# Side-chain swaps in an antibody Fv against a SnoaL-like domain protein

The surface covered by the antibody consisted of helices and adjoining loops on a SnoaL-like domain protein from Pseudomonadota, where a hydrophobic patch lay among charged side chains. All structures and changes in binding described here were computed, and none was measured.

Target sequence: MNFAEANKQLVREAFRPWEAGDSGPLFELIAEDVLWTVIGSTPASGVFHSKRALIDNAFAPLLDSLEDGLKTTFVDLAAEGEKVFLRFESTGHALNGVEYKQAYCWAMVMRDAKIVEITAYLDTDLLARVFA

Starting Fv: VH: QVQLVQSGAEVKKPGASVKVSCKAFGYIDTDPYSHWVRQAPGQGLEWVGWINLDDGTTNYAQKFQGRVTMTRDTSISTAYMELSRLRSDDTAVYYCARLPVDSPFPDQTTYWGQGTMVTVSS VL: DIQMTQSPSSVSASVGDRVTIACRASQSIFDSLNWYQQRPGKAPQLLIYAADKLASGVPSRFSGSGSGTDFTLTINSLQPEDFATYYCQQTLMKRLTFGGGTKLEIK

The predicted pose of the binder on its target:
């Protein structure tokens, strides 16, 4: 049994709809009590102890600062054991004029076909400028 | 416990303005946004805008930009919405609402005023 | 802004029936969706928050499901007091938007 290959397949398939604007399948893969870290010291950075906390304190503030949301594009992923590393890009236009051309890496831990930990690595200077 | 009480019904002619008040009783500590939502007879709910009661900043739906002004008087816990250059299709019930979207507590709810009927007729 | 599309616009049903109401967002709102019940002449009342969580005092015959862009409100075993209009509303952005409403009428 190869957990890494199964987890990669789950993440890749859940990500596909997000490229067309539907993050629902990926969001359903994330555990309700996920431990989600956004690195840095920006207004959207921190350690969140649930999916709800991350949405309310990171995603919603970011989206409120953008004109029309984000366009998201898959880059690649790799997995070993329970760990999955997902690279993707998001682009948007901030209300304050910043061009948000972000590159992400989510370092994830998966258990029982659910994402239970995420550390989001990104350009924190760019993220901070969206909120300035 | 928390209650939003709005000013009474208004009848206006086209071209006039109306100012609706919304007084809060009780404490709402989860978010400072006072929303205004209207509903024309037999129609759905339409967001008009919000005012941040802490700093007085506002955000209006595009449809109302240039015709709506929201203000507040924090000394009496009251928010106001003024709509100018009224048209017959502005006839609606206007609600103020406090819609906290997240809470660490299990008892989530929203608070709505009783509504203010504004009738615009020639 | 996020467009909310609600269907059907009306439903005729009988006491005891099961009814489902759909709501679609123009972009992902995760689980940031409320459902409201509005009786004639009354302000809306919160039924469901965070897509699937019951608001205080709401009977368990109401349930919500969905995430991302597609959401459903289900009412099991309709009671006479359930004949009202139902609205979905996205809560992700403070620039709020509502679905067009679904009027649930007695057959």
């Amino acid at each position: 049994m190869n957990f890494a290959e199964a987890n990669k397949q789950l993440v890749r398939e859940a990500f596909r709809p997000w490229e067309a604007g539907d993050s629902g399948p990926l969001f359903e893969l994330i555990a309700e009590d996920v431990l989600w870290t956004v690195i840095g010291s920006t207004p959207a950075s921190g350690v969140f102890h649930s999916k709800r906390a991350l949405i309310d304190n990171a995603f919603a503030p970011l989206l409120d600062s953008l004109e029309d949301g984000l366009k998201t594009t898959f880059v690649d992923l790799a997995a070993e054991g329970e760990k999955v590393f997902l690279r993707f890009e998001s682009t948007g236009h901030a209300l304050n004029g910043v061009e948000y051309k972000q590159a992400y890496c989510w370092a994830m831990v998966m258990r029982d076909a659910k994402i239970v930990e995420i550390t989001a690595y990104l350009d924190t200077d760019l993220l901070a400028r969206v909120f300035a | 416990q928390v209650q939003l009480v709005q000013s009474g019904a208004e009848v206006k002619k086209p071209g006039a303005s109306v100012k609706v008040s919304c007084k809060a009783f009780g404490y709402i500590d989860t978010d400072p946004y006072s929303h205004w939502v209207r509903q024309a007879p037999g129609q759905g709910l339409e967001w008009v805008g919000w005012i941040n009661l802490d700093d007085g900043t506002t955000n209006y739906a595009q449809k109302f930009q240039g015709r709506v002004t929201m203000t507040r008087d924090t000394s009496i816990s009251t928010a106001y919405m003024e709509l100018s250059r009224l048209r017959s299709d502005d006839t609606a019930v206007y609600y103020c609402a406090r819609l906290p979207v997240d809470s660490p507590f299990p008892d989530q709810t929203t608070y709505w005023g009783q509504g203010t009927m504004v009738t615009v007729s020639s | 802004d996020i467009q909310m599309t609600q269907s059907p616009s009306s439903v005729s049903a009988s006491v005891g029936d099961r009814v489902t109401i759909a709501c679609r967002a123009s972009q992902s709102i995760f689980d940031s969706l409320n459902w409201y019940q509005q009786r004639p002449g009354k302000a809306p009342q919160l039924l469901i928050y965070a897509a699937d969580k019951l608001a205080s005092g709401v009977p368990s015959r109401f349930s919500g499901s969905g995430s991302g862009t597609d959401f459903t409100l289900t009412i099991n075993s309709l009671q006479p007091e359930d004949f009202a209009t139902y609205y979905c509303q996205q809560t992700l952005m403070k620039r709020l938007t509502f679905g067009g409403g679904t009027k649930l009428e007695i057959k």

Binder residues carry the prefix H: (heavy chain) or L: (light chain), and target residues carry none. Numbering is sequential along each chain and follows no antibody scheme.

In the starting design, which served as the first lead, CDR-L1 contacted Gly21, Ser23, Phe27, Arg52, Ile55 and Phe59, while CDR-L3 met Ala60 and Asp64. Framework residue L:Ser67 hydrogen-bonded to Glu28, and H:Asp102 in CDR-H3 rested against Arg52.

## 1. L:S28P

As a variant of the starting design, L:S28P was a weaker predicted binder. L:Ser28 in CDR-L1 had formed a backbone-to-backbone hydrogen bond with Gly21 and had both touched and hydrogen-bonded to Ser23. The proline variant could not be placed reliably on the target. Proline lacks a backbone NH and a hydroxyl, so it probably could not sustain this polar pairing.

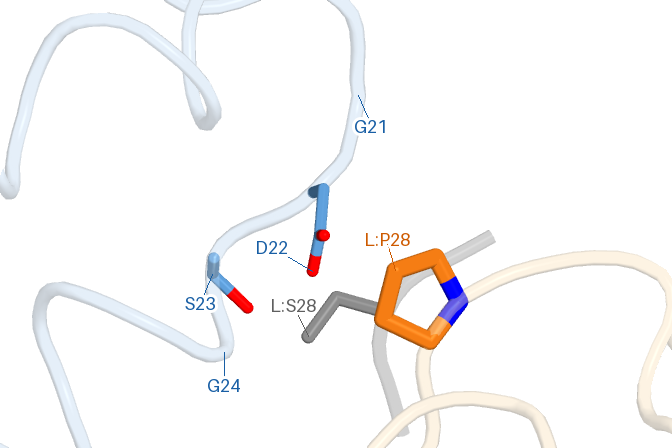
L:S28P beside Gly21, Asp22 and Ser23, with the old side chain in gray, the new one in orange and target residues in blue. These views use one predicted model apiece and draw its polar contacts as dashes; the text goes by what most predictions agree on, which may be fewer bonds.

## 2. L:F30L

The L:F30L swap made the Fv bind worse in the prediction. L:Phe30 in CDR-L1 had lain against Phe27, Ile55 and Phe59. No dependable structure emerged with leucine, but a smaller, nonaromatic side chain would plausibly cover less of this hydrophobic patch.

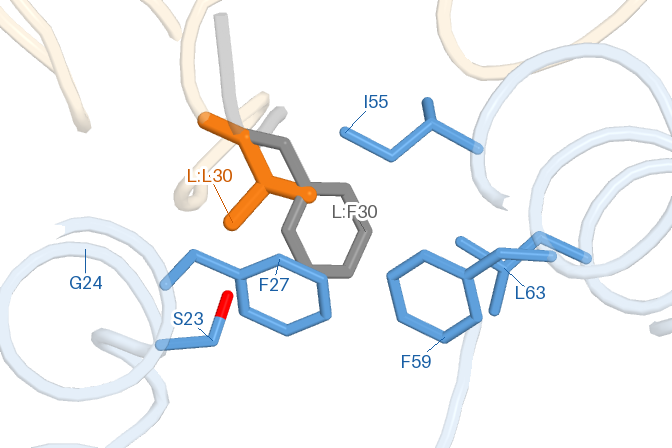
L:F30L with Phe27, Ile55, Phe59 and Leu63.

## 3. L:S32T

L:S32T seemed to diminish predicted affinity. L:Ser32 in CDR-L1 had hydrogen-bonded to Arg52. Threonine retains a hydroxyl, but its added methyl group may have disturbed the local geometry. The modelled complex was too uncertain to confirm this.

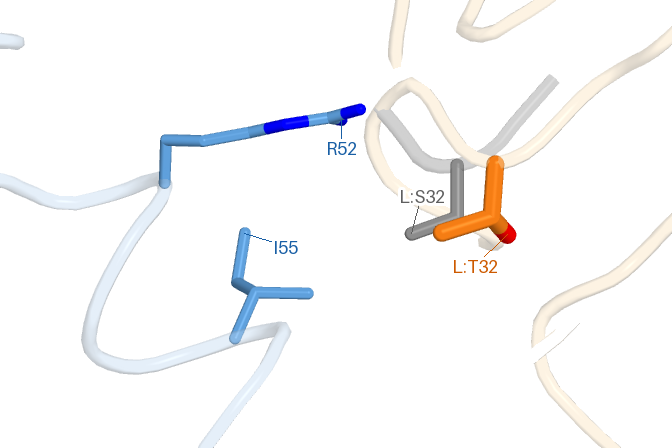
L:S32T with Arg52 and Ile55.

## 4. L:F30T

For the L:F30T variant, computed binding was worse. The ring that had met Phe27, Ile55 and Phe59 was gone, and no trustworthy placement was obtained. Threonine is short and partly polar, and was probably a poor match for these nonpolar residues. The starting design remained the current lead.

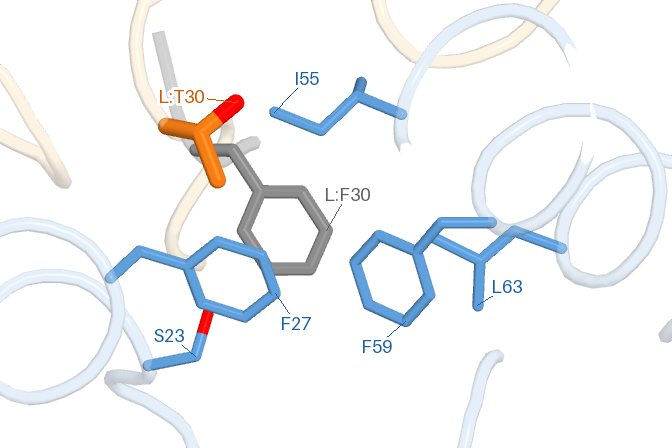
L:F30T with Phe27, Ile55 and Phe59.

## 5. L:S32Y

Relative to the current lead, L:S32Y was predicted to be a far stronger binder. Serine had offered only a hydrogen bond to Arg52. Tyrosine kept that bond, also hydrogen-bonded to Asp56, and packed against Arg52, Ile55 and Asp56. The gain likely came from a ring that covered the helix surface while carrying its hydroxyl out to the charged residues. This variant became the current lead.

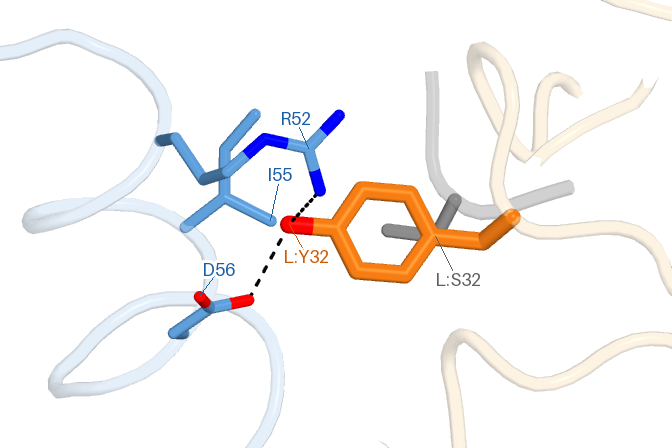
L:S32Y with Arg52, Ile55 and Asp56.

## 6. L:K94Y

L:K94Y made modelled binding much worse. L:Lys94 in CDR-L3 had a backbone hydrogen bond with Asp64, which tyrosine preserved, and L:Thr69 gained a contact with Asp22. These contacts did not explain the loss. Removing a positive charge near an acidic part of the target was one possible cause.

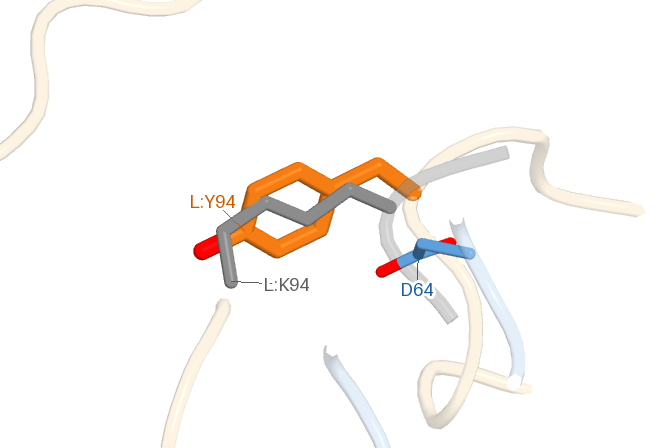
L:K94Y with Asp64.

## 7. L:Y32L

L:Y32L appeared to reduce computed affinity sharply. Leucine only grazed Arg52 and Ile55, losing the close packing of tyrosine and its hydrogen bonds to Arg52 and Asp56. Hydrophobicity alone was apparently no substitute for reach and a polar tip.

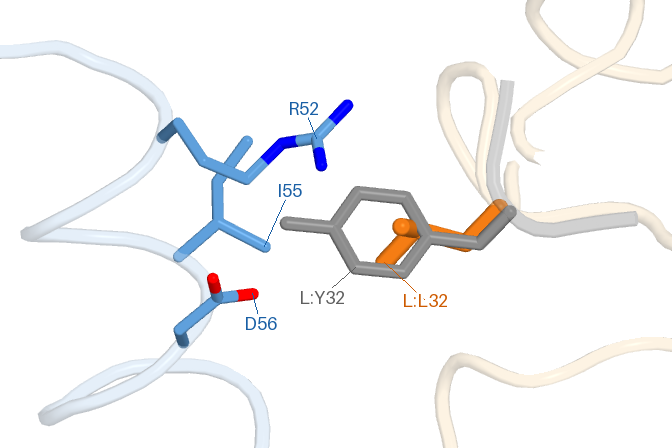
L:Y32L with Arg52, Ile55 and Asp56.

## 8. L:F30W

With L:F30W, the interface was predicted to bind less well. Tryptophan contacted Phe27, Ile55 and Phe59 just as phenylalanine had, so the contacts did not account for the difference. The larger indole ring may have fitted the patch less comfortably.

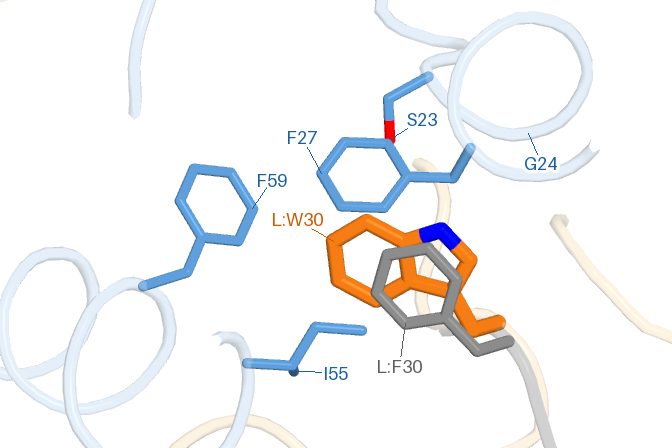
L:F30W with Phe27, Ile55 and Phe59.

## 9. L:L92W

As a variant of the current lead, L:L92W was a far weaker predicted binder. L:Leu92 in CDR-L3 had lightly brushed Ile55, Ala60 and Leu63. Tryptophan pressed against these residues and Phe59, but the Fv sat differently on the target. The added bulk may have displaced the binder from a more favorable arrangement, outweighing the extra local contact.

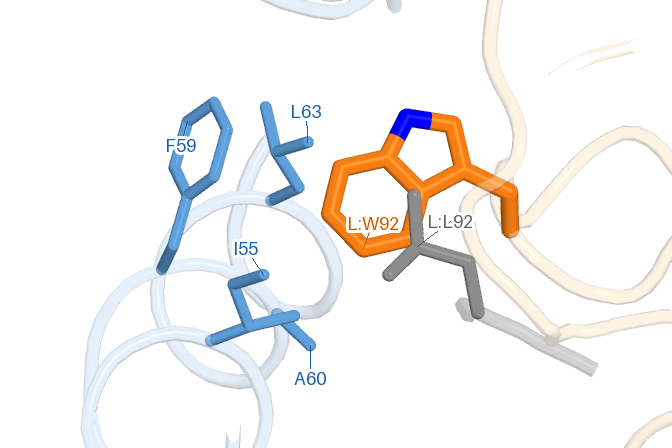
L:L92W with Ile55, Phe59, Ala60 and Leu63.

## 10. L:Y32W

The L:Y32W swap made the Fv bind far worse in the model. Tryptophan retained the packing against Arg52, Ile55 and Asp56 and a hydrogen bond to Asp56, but lost the hydrogen bond to Arg52. That loss may have contributed, as may the wider ring and its differently placed polar group.

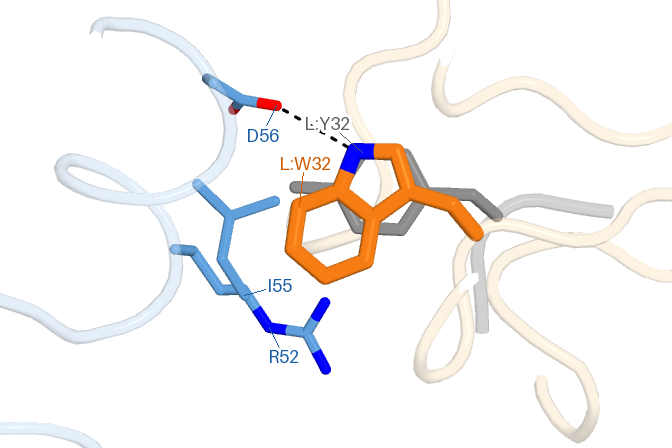
L:Y32W with Arg52, Ile55 and Asp56.

## 11. L:I29V

L:I29V seemed to leave predicted affinity intact. Although this CDR-L1 position lay between interface residues, neither isoleucine nor valine touched the target consistently. The loop apparently tolerated the slightly smaller side chain. The swap was not carried forward.

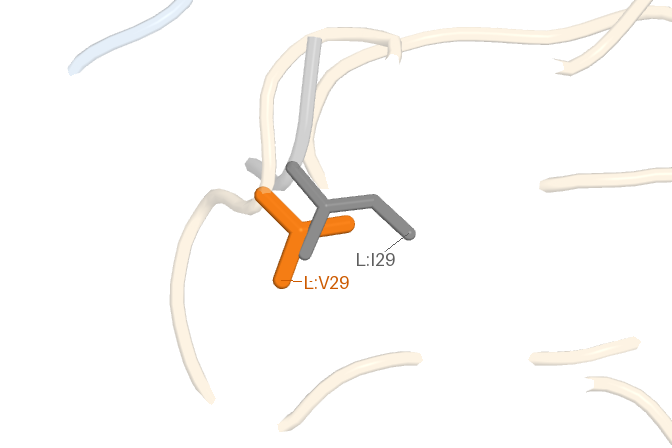
L:I29V, with no target residue near enough to be drawn.

## 12. L:M93G

For the L:M93G variant, computed binding improved. L:Met93 in CDR-L3 had rested on Leu63 and Asp64, whereas glycine made only glancing contact with Ala60 and Asp64, so direct contact did not explain the gain. Removing the side chain, or freeing the backbone, may have let neighboring loop residues settle against the target. This variant, which also carried L:S32Y, became the current lead.

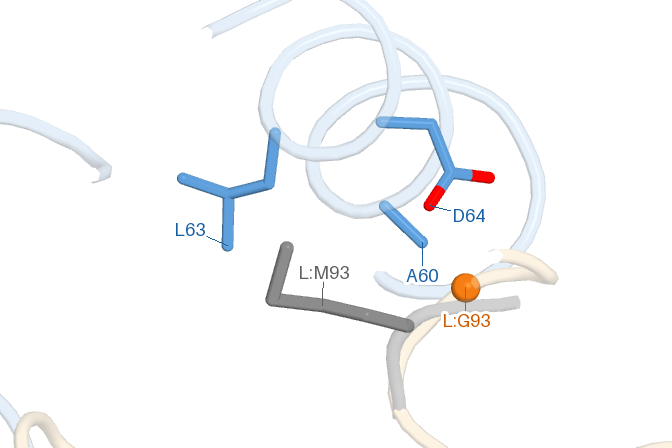
L:M93G with Ala60, Leu63 and Asp64.

## 13. H:F105S

H:F105S was predicted to be about as effective a binder as the current lead. Neither residue at this CDR-H3 position made lasting contact with the target, which probably explained why so large a chemical change mattered so little. The lead kept its phenylalanine.

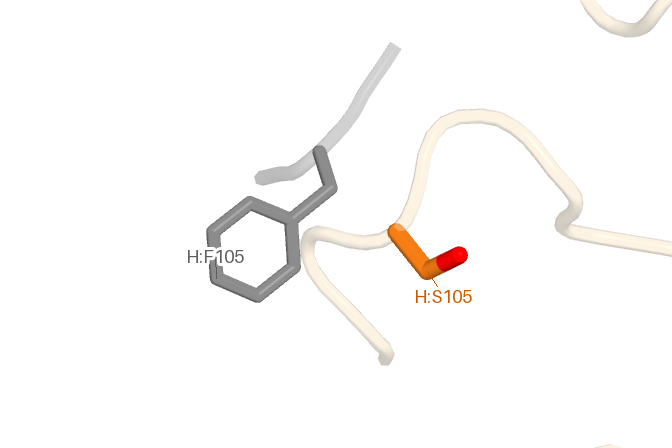
H:F105S, with no target residue within drawing distance.

## 14. L:F30L

L:F30L, now made alongside L:S32Y/M93G, left predicted binding far worse. Leucine still met Phe27 and Ile55 but no longer reached Phe59. Elsewhere, L:Leu92 picked up contact with Phe59, and H:Asp102 came close to the similarly charged Asp56. Poorer coverage of the patch and charge repulsion may both have contributed. As in the starting design, leucine did not stand in for the phenyl ring.

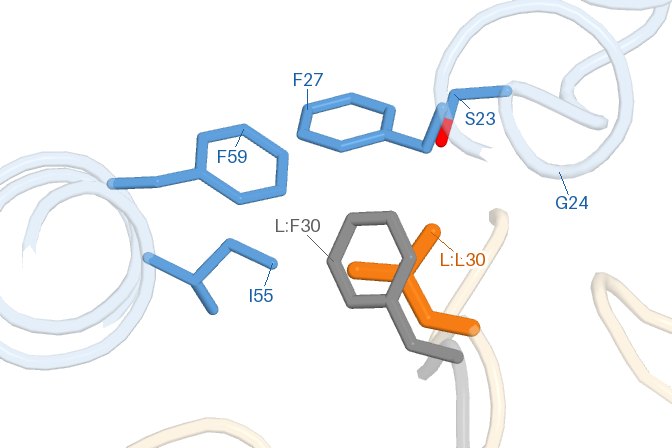
L:F30L with Ser23, Gly24, Phe27, Ile55 and Phe59.

## 15. H:T58S

H:T58S appeared to leave computed affinity about unchanged. This CDR-H2 position had no persistent contact with the target as either threonine or serine, consistent with a dispensable methyl group. The swap was not retained.

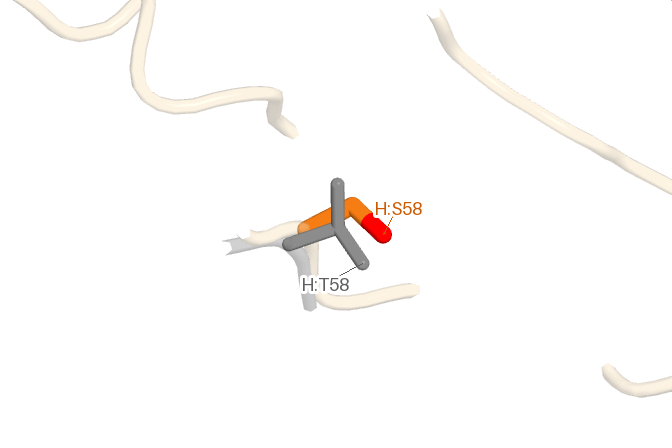
H:T58S, with no target residue close enough to show.

## The resulting design

The best design overall was L:S32Y/M93G, which was predicted to bind far better than the starting Fv.

Final Fv: VH: QVQLVQSGAEVKKPGASVKVSCKAFGYIDTDPYSHWVRQAPGQGLEWVGWINLDDGTTNYAQKFQGRVTMTRDTSISTAYMELSRLRSDDTAVYYCARLPVDSPFPDQTTYWGQGTMVTVSS VL: DIQMTQSPSSVSASVGDRVTIACRASQSIFDYLNWYQQRPGKAPQLLIYAADKLASGVPSRFSGSGSGTDFTLTINSLQPEDFATYYCQQTLGKRLTFGGGTKLEIK

Its interface was modelled with confidence and was dominated by the light chain. L:Ser28 paired with the backbone of Gly21, L:Phe30 covered the hydrophobic patch, and L:Asp31 formed a salt bridge with Arg52. L:Tyr32 lay against Ile55 and hydrogen-bonded to Asp56. Its earlier bond to Arg52 was absent, suggesting that this bond alone did not explain the preference for tyrosine.

In CDR-L3, L:Leu92 contacted Ala60 and Leu63, while L:Lys94 and L:Arg95 made backbone hydrogen bonds with Asp64. L:Arg95 and H:Gln62 touched the target's Leu95, and L:Asp1 made backbone hydrogen bonds with Glu67 and Asp68.

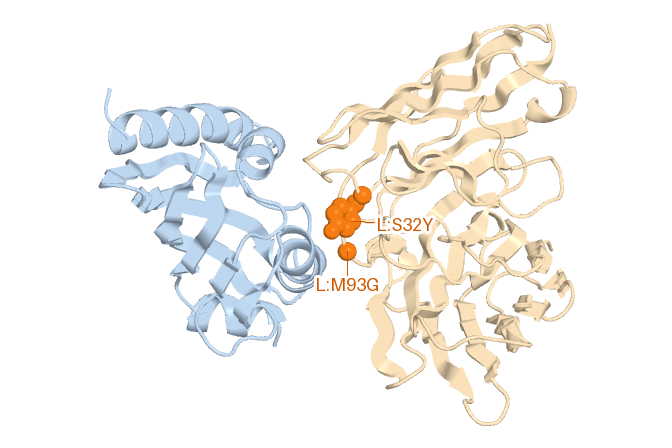
The whole final complex, with the target in pale blue, the binder in pale orange and the positions changed by L:S32Y/M93G as orange spheres.

## What the target favored in a binder

The predictions favored specific aromatic residues in CDR-L1. L:Phe30 suited the patch of Phe27, Ile55 and Phe59 better than leucine, threonine or tryptophan. L:Tyr32, with a ring for Ile55 and a hydroxyl for Asp56, was preferred to small polar residues, leucine and tryptophan. Beside them, L:Ser28 was preferred to proline, and L:Asp31 supplied a negative charge for Arg52, although no alternative was tried there.

In CDR-L3, the predictions favored a medium-sized hydrophobic side chain at L:92, glycine over methionine at L:93, and lysine over tyrosine at L:94 near Asp64. Swaps at positions out of contact with the target made little difference. The changes to avoid were proline at L:28, the tested departures from L:Phe30 and L:Tyr32, and bulky aromatic rings at L:92 or L:94, even where they added contacts.